# Design review: a minibinder against ThiS

The starting design was a helical minibinder of 75 residues that laid its second and third helices across strands and loops of the target, the thiamine biosynthesis protein ThiS from a Gammaproteobacteria bacterium.

Target sequence: MTIYYYSFIDMNIFINQEKKFVEENTNLNLLLKKLRIEDKYLAIEVNLEIIPKSKYSQYIIKENDKIEIIRAVGGG

Starting design: SSEDDEAHAKSLLAEFERLNKKESLSAADRKEMKDLRKQLAIIIANQFDDPDTISEELYKALKAALKIVQERLAQ

Predicted starting complex, target first:
């Protein structure tokens, strides 16, 4: 009988200063999908550093990351 | 249009200069500074992914402004 490991390792992070949990190996692209954020104009800062959209899939979220998701306010 | 983005960037830099000249920030000033931080972050992120939106000189100025804004808000 094979024992299956079922990992429930959730990492502690902060999104817009609120404590959240995400699975290990979550990148920023996947985070946005889980949050259902599809805004054309947004910025993400991780620990005060802007991560450009072209690098979202490369950025793997780490324990205690402080993530600010900044969405454009109306008025062009 | 890139003209609108250039004008917006210049407007943000003007607002930065106005707020950054103040030795201390009132509660209202801090609220304006927080809004400025958000708008700077968005323009900077968009320029990285679409470098035709604003000039390199404006982009560098916006990045420098954002750094100072982040520092002022941390005080």
């Amino acid at each position: 009988m094979t024992i299956y490991y079922y990992s429930f390792i959730d990492m502690n992070i902060f999104i817009n200063q609120e404590k959240k949990f995400v699975e290990e190996n979550t990148n920023l692209n996947l985070l946005l999908k889980k949050l259902r954020i599809e805004d054309k104009y947004l910025a993400i800062e991780v620990n005060l550093e802007i991560i450009p959209k072209s690098k979202y899939s490369q950025y793997i979220i780490k324990e205690n990351d402080k993530i600010e998701i900044i969405r454009a306010v109306g008025g062009g | 249009s890139s003209e609108d983005d250039e004008a917006h960037a210049k407007s943000l830099l003007a607002e930065f200069e106005r707020l950054n000249k103040k030795e201390s920030l009132s509660a209202a000033d801090r609220k304006e500074m927080k809004d400025l931080r958000k708008q700077l972050a968005i323009i900077i992120a968009n320029q990285f992914d679409d470098p035709d939106t604003i000039s390199e000189e404006l982009y560098k100025a916006l990045k420098a402004a954002l750094k100072i804004v982040q520092e002022r808000l941390a005080q």

Binder helix 2 made most of the contact, packing against the target's A43, I50 and I70 and reaching the target loop from P52 to S54. Helix 3 met the target's L48, E49 and I50. Nothing was measured here: every structure and every outcome came from computational prediction. Each step edited the best design so far, called the parent.

## 1. I44R

The I44R mutant was predicted to bind far less avidly than the parent. The binder's I44, on helix 2, had rested against target I50; with arginine, the binder could not be placed reliably. A long, charged side chain probably suited that nonpolar contact poorly. The edit was dropped.

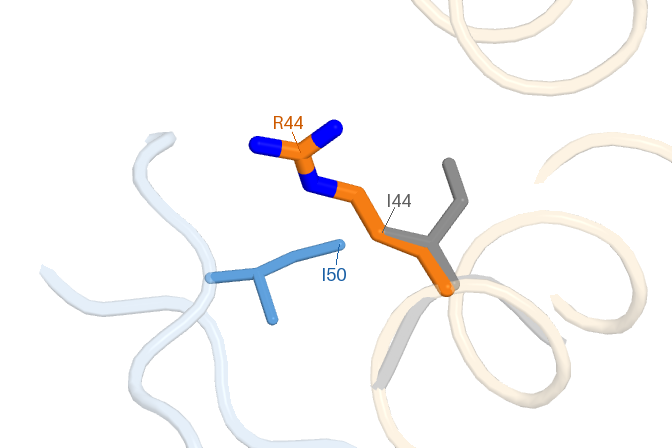
I44R beside target I50, with the old side chain in gray, the new one in orange and the target in blue. Each close-up shows one of several predicted models, with close polar atoms joined by dashes; a bond that most other predictions lack is treated as absent in the text.

## 2. K38Q

The K38Q variant performed worse than the parent in the model and was set aside. Glutamine at this helix 2 position still lay against target I70, as lysine had, while binder N46 lost touch with target Y41. The local contacts offered no clear explanation.

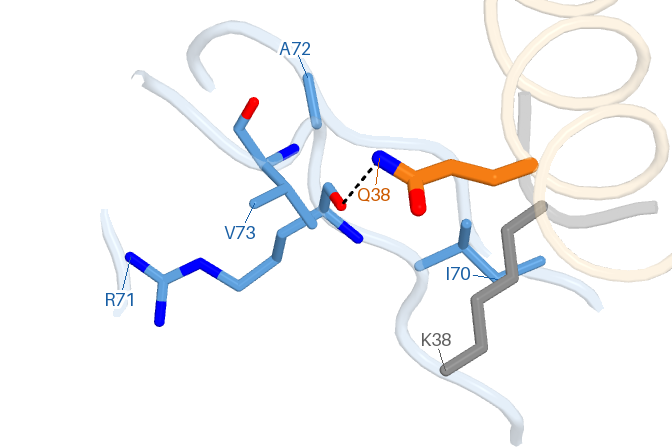
K38Q with target I70, R71, A72 and V73.

## 3. R37I/A45W

Carrying R37I/A45W, the binder was expected to attach much less firmly. On helix 2, R37 had formed a salt bridge with target E45, and A45 had sat against target A43. The variant had no dependable binding mode and was discarded. The lost charge, the bulk of tryptophan or both could have been responsible.

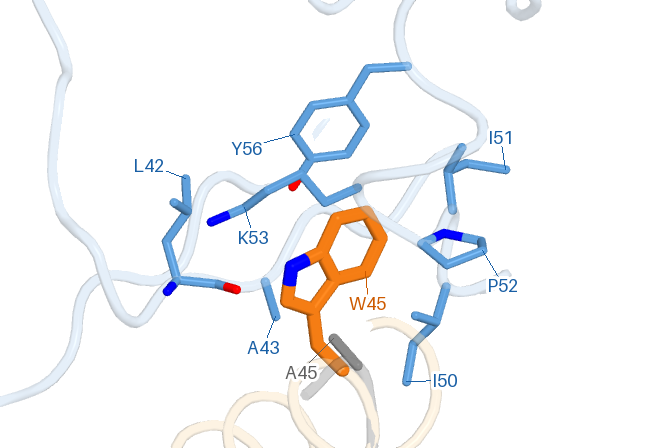
A45W laid onto the parent's pose, near target A43, I50, P52 and K53.

## 4. K67H

With K67H, predicted binding went down, so the parent stood. K67 on binder helix 3 had formed a salt bridge with target E49. Histidine, shorter and mostly uncharged, made no lasting contact, which suggested that the charge pair mattered. Binder N46 also came away from target Y41.

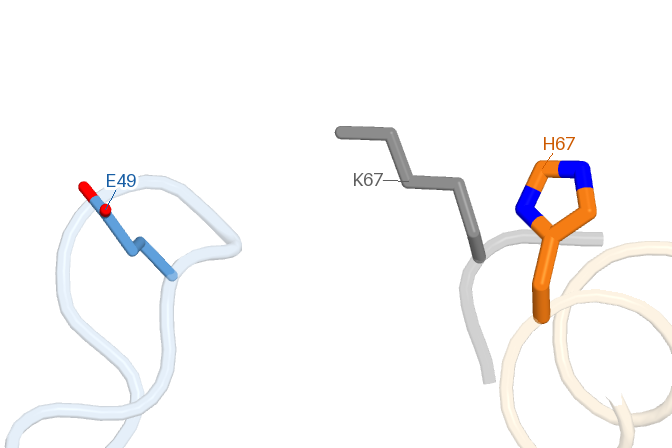
K67H beside target E49.

## 5. I42E/D49Q

The binder with I42E/D49Q was predicted to bind far less avidly than the parent. On helix 2, I42 had covered target I70 and A72. Binder D49 had lain against target P52 and K53, hydrogen bonding to the backbone of K53 and S54 and to the S54 side chain. No convincing complex remained. A charge on the nonpolar patch was a plausible cause, though the edits were not separated. Neither was kept.

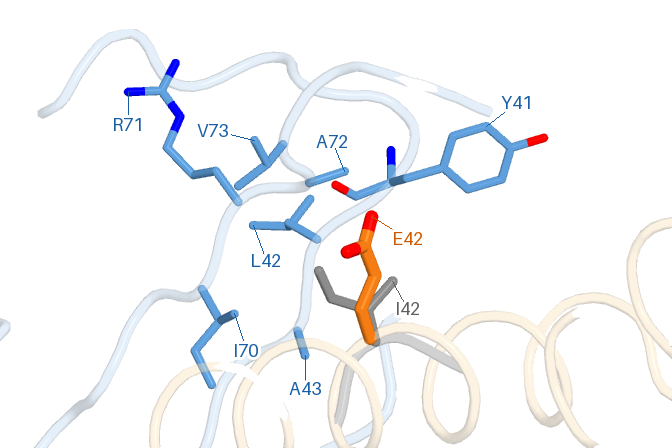
I42E laid onto the parent's pose, near target L42, A43, I70 and A72.

## 6. F48W/D49L

F48W/D49L greatly weakened predicted binding and was dropped. At the end of binder helix 2, F48 had contacted target P52 and K55, next to the hydrogen bonds of binder D49. The variant's placement was uncertain. Leucine's side chain could not supply those bonds, and tryptophan may have crowded the loop.

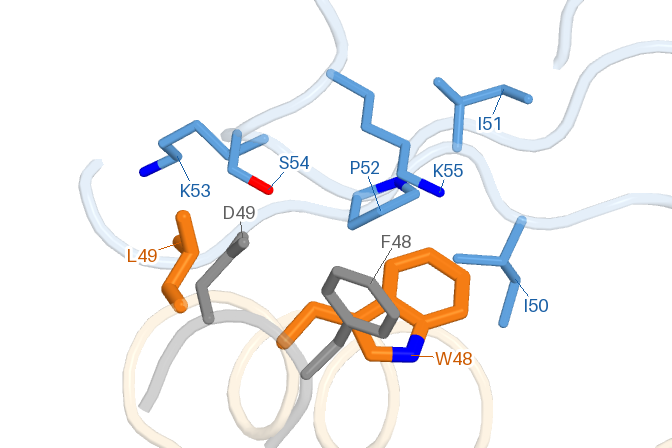
F48W/D49L laid onto the parent's pose, along target I50 to K55.

## 7. A45P

The A45P mutant was expected to bind much less avidly than the parent. Binder A45 had fitted against target A43, but with proline the model settled on no reliable arrangement. Proline, lacking the backbone hydrogen that a helix uses for bonding, probably distorted helix 2. Alanine stayed.

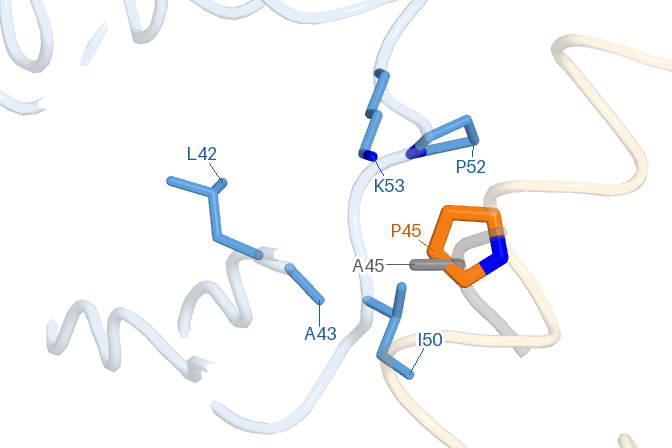
A45P with target L42, A43, I50, P52 and K53.

## 8. R37H/L66E

The R37H/L66E variant performed far worse than the parent in prediction. Binder R37 had paired with target E45, and L66 on helix 3 had leaned on target I50; afterwards no trustworthy interface was found. Histidine likely weakened the charge pair, and glutamate brought an acid to a nonpolar contact, but their shares were unknown. Both were discarded.

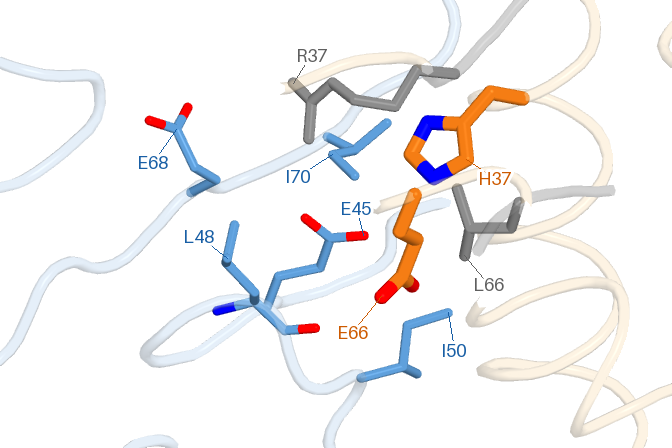
R37H/L66E with target E45, L48, I50, E68 and I70.

## 9. S24R/Y59F

Carrying S24R/Y59F, the binder was predicted to attach more firmly, and it became the parent. Neither position 24, in a loop, nor position 59, on helix 3, held a steady target contact before or after. Elsewhere, binder I42 gained target A43, and binder F48 traded target K55 for I50. Binder N46 left target Y41, and binder D49 lost its bond to the backbone of target S54. The benefit seemed indirect and could not be assigned to either edit.

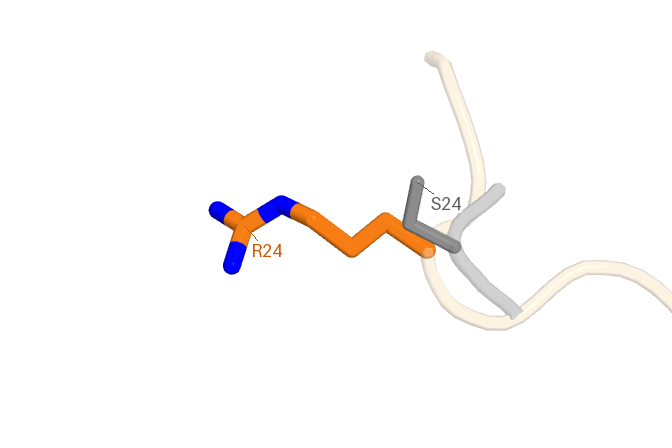
S24R, with no target residue close enough to draw.

## 10. I44T

With I44T in the new parent, computed binding went down. Threonine only grazed target I50, where isoleucine had packed, and binder I42 lost contact with target R71. As with arginine, the likely cost was poorer nonpolar cover for I50. Isoleucine was retained.

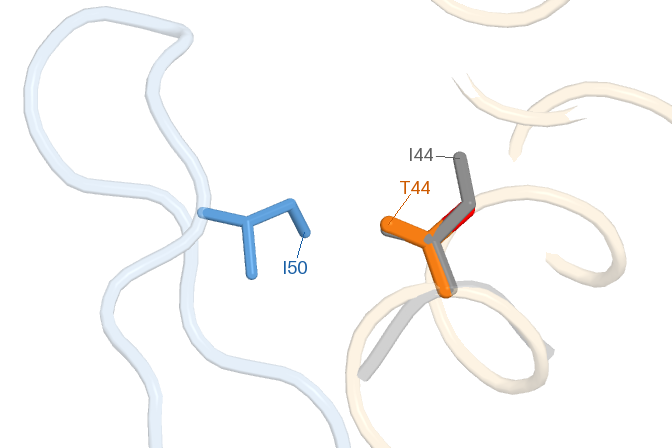
I44T beside target I50.

## 11. F48M

The binder with F48M was expected to bind more avidly than the parent, and the edit was carried forward. Methionine kept phenylalanine's contacts with target I50 and P52. Next door, binder D49 gained packing against target P52 and hydrogen bonds to the backbone and side chain of S54, although binder I42 lost target L42 and A43. The slimmer, flexible side chain may have let the helix end settle against the loop.

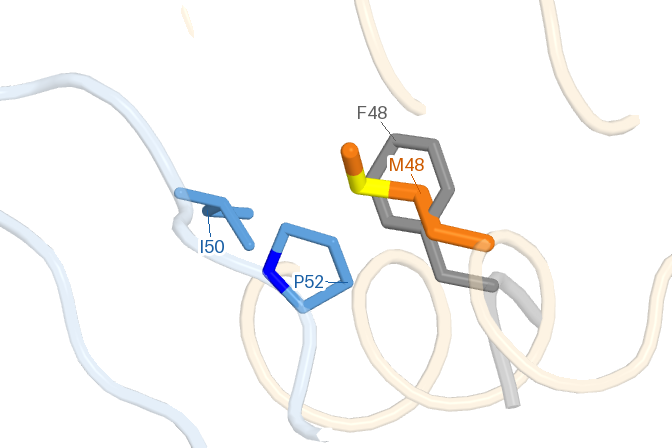
F48M with target I50 and P52.

## 12. S2R

S2R had no appreciable effect on predicted binding and was not adopted. At the start of binder helix 1, neither serine nor arginine made a persistent contact with the target.

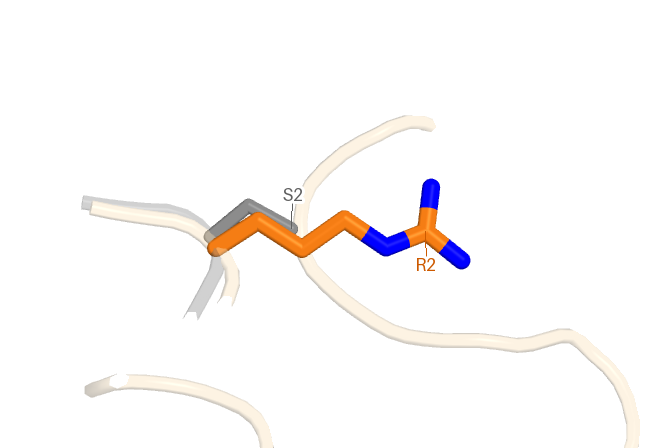
S2R, with no target residue near enough to show.

## 13. R37K/I42L

The R37K/I42L mutant was predicted to bind more avidly than the parent and replaced it. Lysine preserved the salt bridge to target E45. Binder L42 kept isoleucine's contacts with target I70 and A72 and also reached the target's L42, A43 and R71. Leucine, branching farther from the backbone, may have fitted this patch better, but neither edit was tried alone.

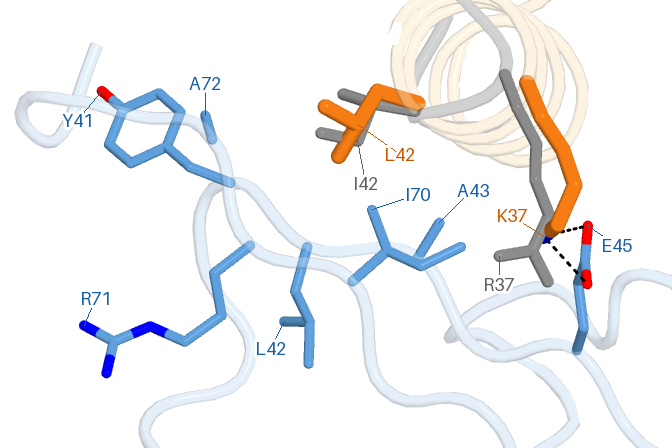
R37K/I42L with target L42, A43, E45, I70, R71 and A72.

## 14. I44F/L66V

In the model, the I44F/L66V variant performed far worse than the parent and was dropped. Both original side chains had pressed on target I50; phenylalanine still did, but the shorter valine fell out of contact. Binder K67 lost its salt bridge to target E49, and binder Q70 lost its hydrogen bond to target E45 and its packing against L48. Together the edits appeared to loosen helix 3 from the target.

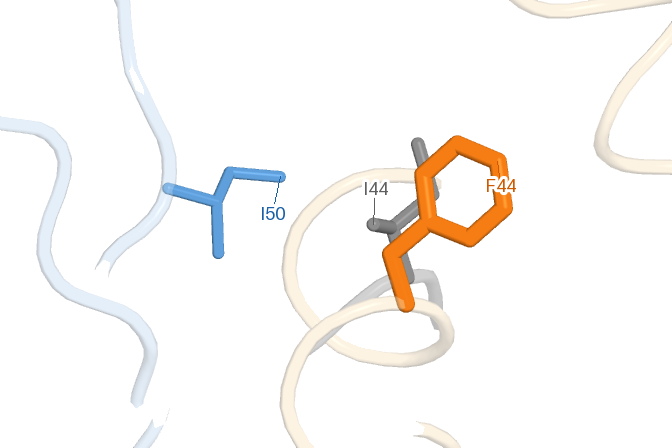
I44F beside target I50.

## 15. D49K/L66Y

Carrying D49K/L66Y, the binder was expected to attach less firmly. Lysine gave up aspartate's hydrogen bonds to the backbone of target K53 and S54 and merely brushed K53. Tyrosine kept leucine's contact with target I50 and added a hydrogen bond to target E45. The loss at the loop may have outweighed any gain there. The parent stood.

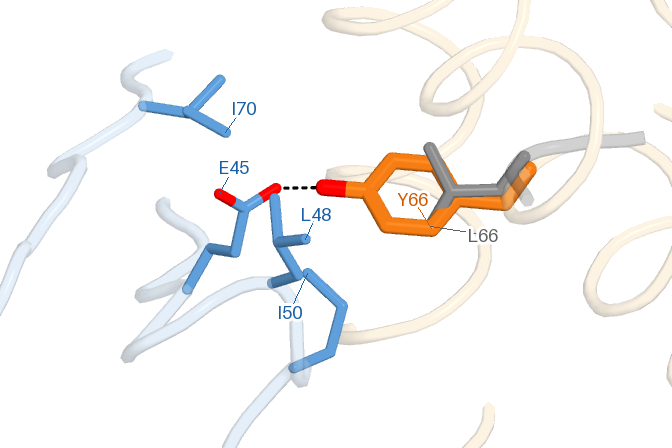
L66Y with target E45, L48, I50 and I70.

## 16. A41E

With A41E, predicted binding went down sharply. Binder A41, on helix 2, had lightly touched target A43, E45, I50 and I70. Glutamate packed against the last three but put its negative charge near E45, probably causing repulsion. Binder L66 lost target I50, and binder D49 lost target P52 and its bond to the S54 backbone. The edit was rejected.

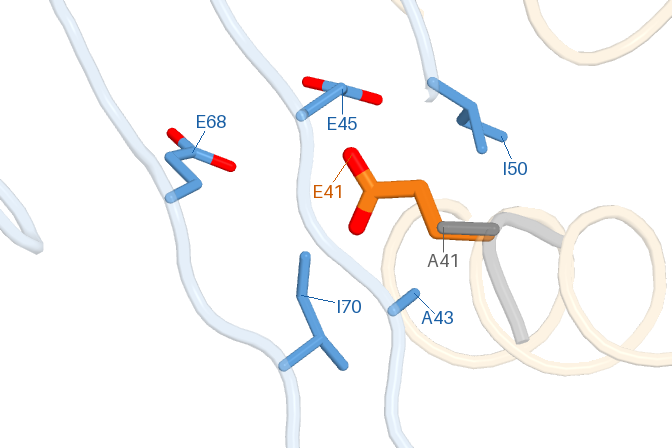
A41E among target A43, E45, I50, E68 and I70.

## 17. A41Y

The binder with A41Y was predicted to bind far less avidly than the parent. Where alanine had made only glancing contact, tyrosine packed against target E45, I50 and I70 and hydrogen bonded to E45. Yet binder K37 and K67 lost their salt bridges, and binder L66 left target I50. Since a neutral residue also fared badly, bulk seemed to be a problem here beyond charge. Alanine remained.

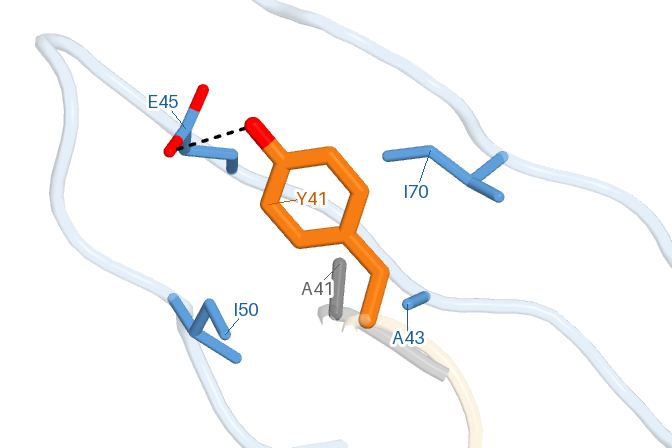
A41Y among target A43, E45, I50 and I70.

## 18. Q70P

Q70P weakened modelled binding and was discarded. On binder helix 3, Q70 had hydrogen bonded to target E45 and to the backbone of target L48, while also resting against L48. Proline kept none of this and may have disturbed the helix too.

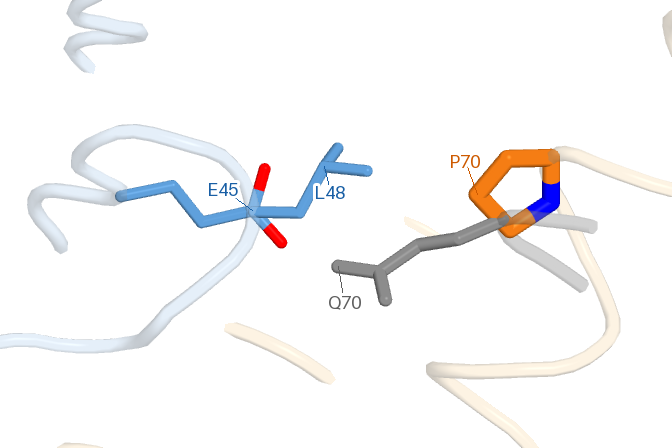
Q70P with target E45 and L48.

## 19. D49G

The D49G mutant was expected to bind less avidly than the parent and was not kept. Glycine lost aspartate's packing against target P52 and K53 and its bonds to the backbone of K53 and S54. As the only lone edit at this position, it gave the clearest sign that aspartate helped hold the loop.

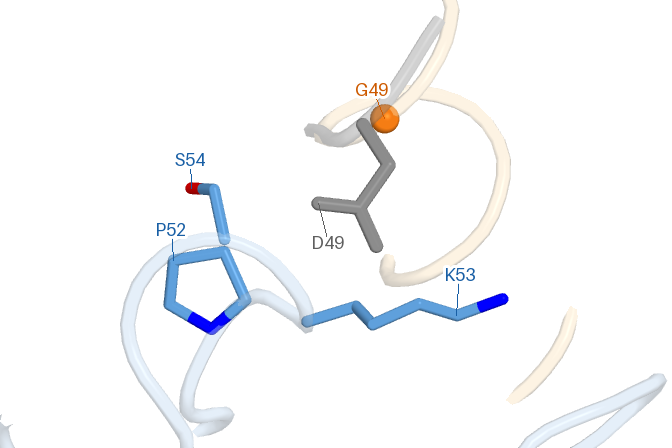
D49G with target P52, K53 and S54.

## The final design and what the target wants

The best design came from step 13 and carried S24R/R37K/I42L/F48M/Y59F. It was predicted to bind far better than the start, with a confidently modelled interface.

Final design: SSEDDEAHAKSLLAEFERLNKKERLSAADRKEMKDLKKQLALIIANQMDDPDTISEELFKALKAALKIVQERLAQ

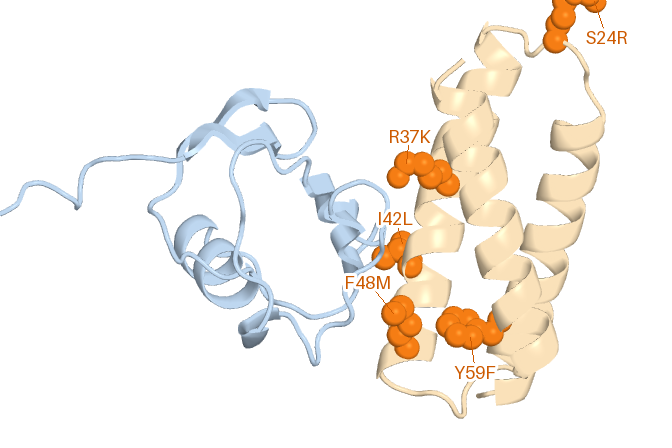
The final complex, with the target in pale blue, the binder in pale orange and the side chains that differ from the start as orange spheres.

The predictions favored a nonpolar center of moderately sized side chains: binder I44, M48 and L66 around target I50, and binder L42 on the patch around target A43, I70 and A72. They favored alanine at binder positions 41 and 45, where room appeared limited.

Around that center, they favored positive residues at binder positions 37 and 67, facing target E45 and E49, and lysine over glutamine at position 38, against target I70. Binder D49 supplied hydrogen bonds to the backbone of target K53 and S54, and binder Q70 supplied them to target E45 and L48. S24R/Y59F helped as a pair without steady target contact.

The predictions disfavored proline in the contacting helices, charged or polar residues in the nonpolar center, and removal of the surrounding salt bridges and hydrogen bonds. They also disfavored larger residues at binder position 41, where new local contacts came at the expense of others across the interface.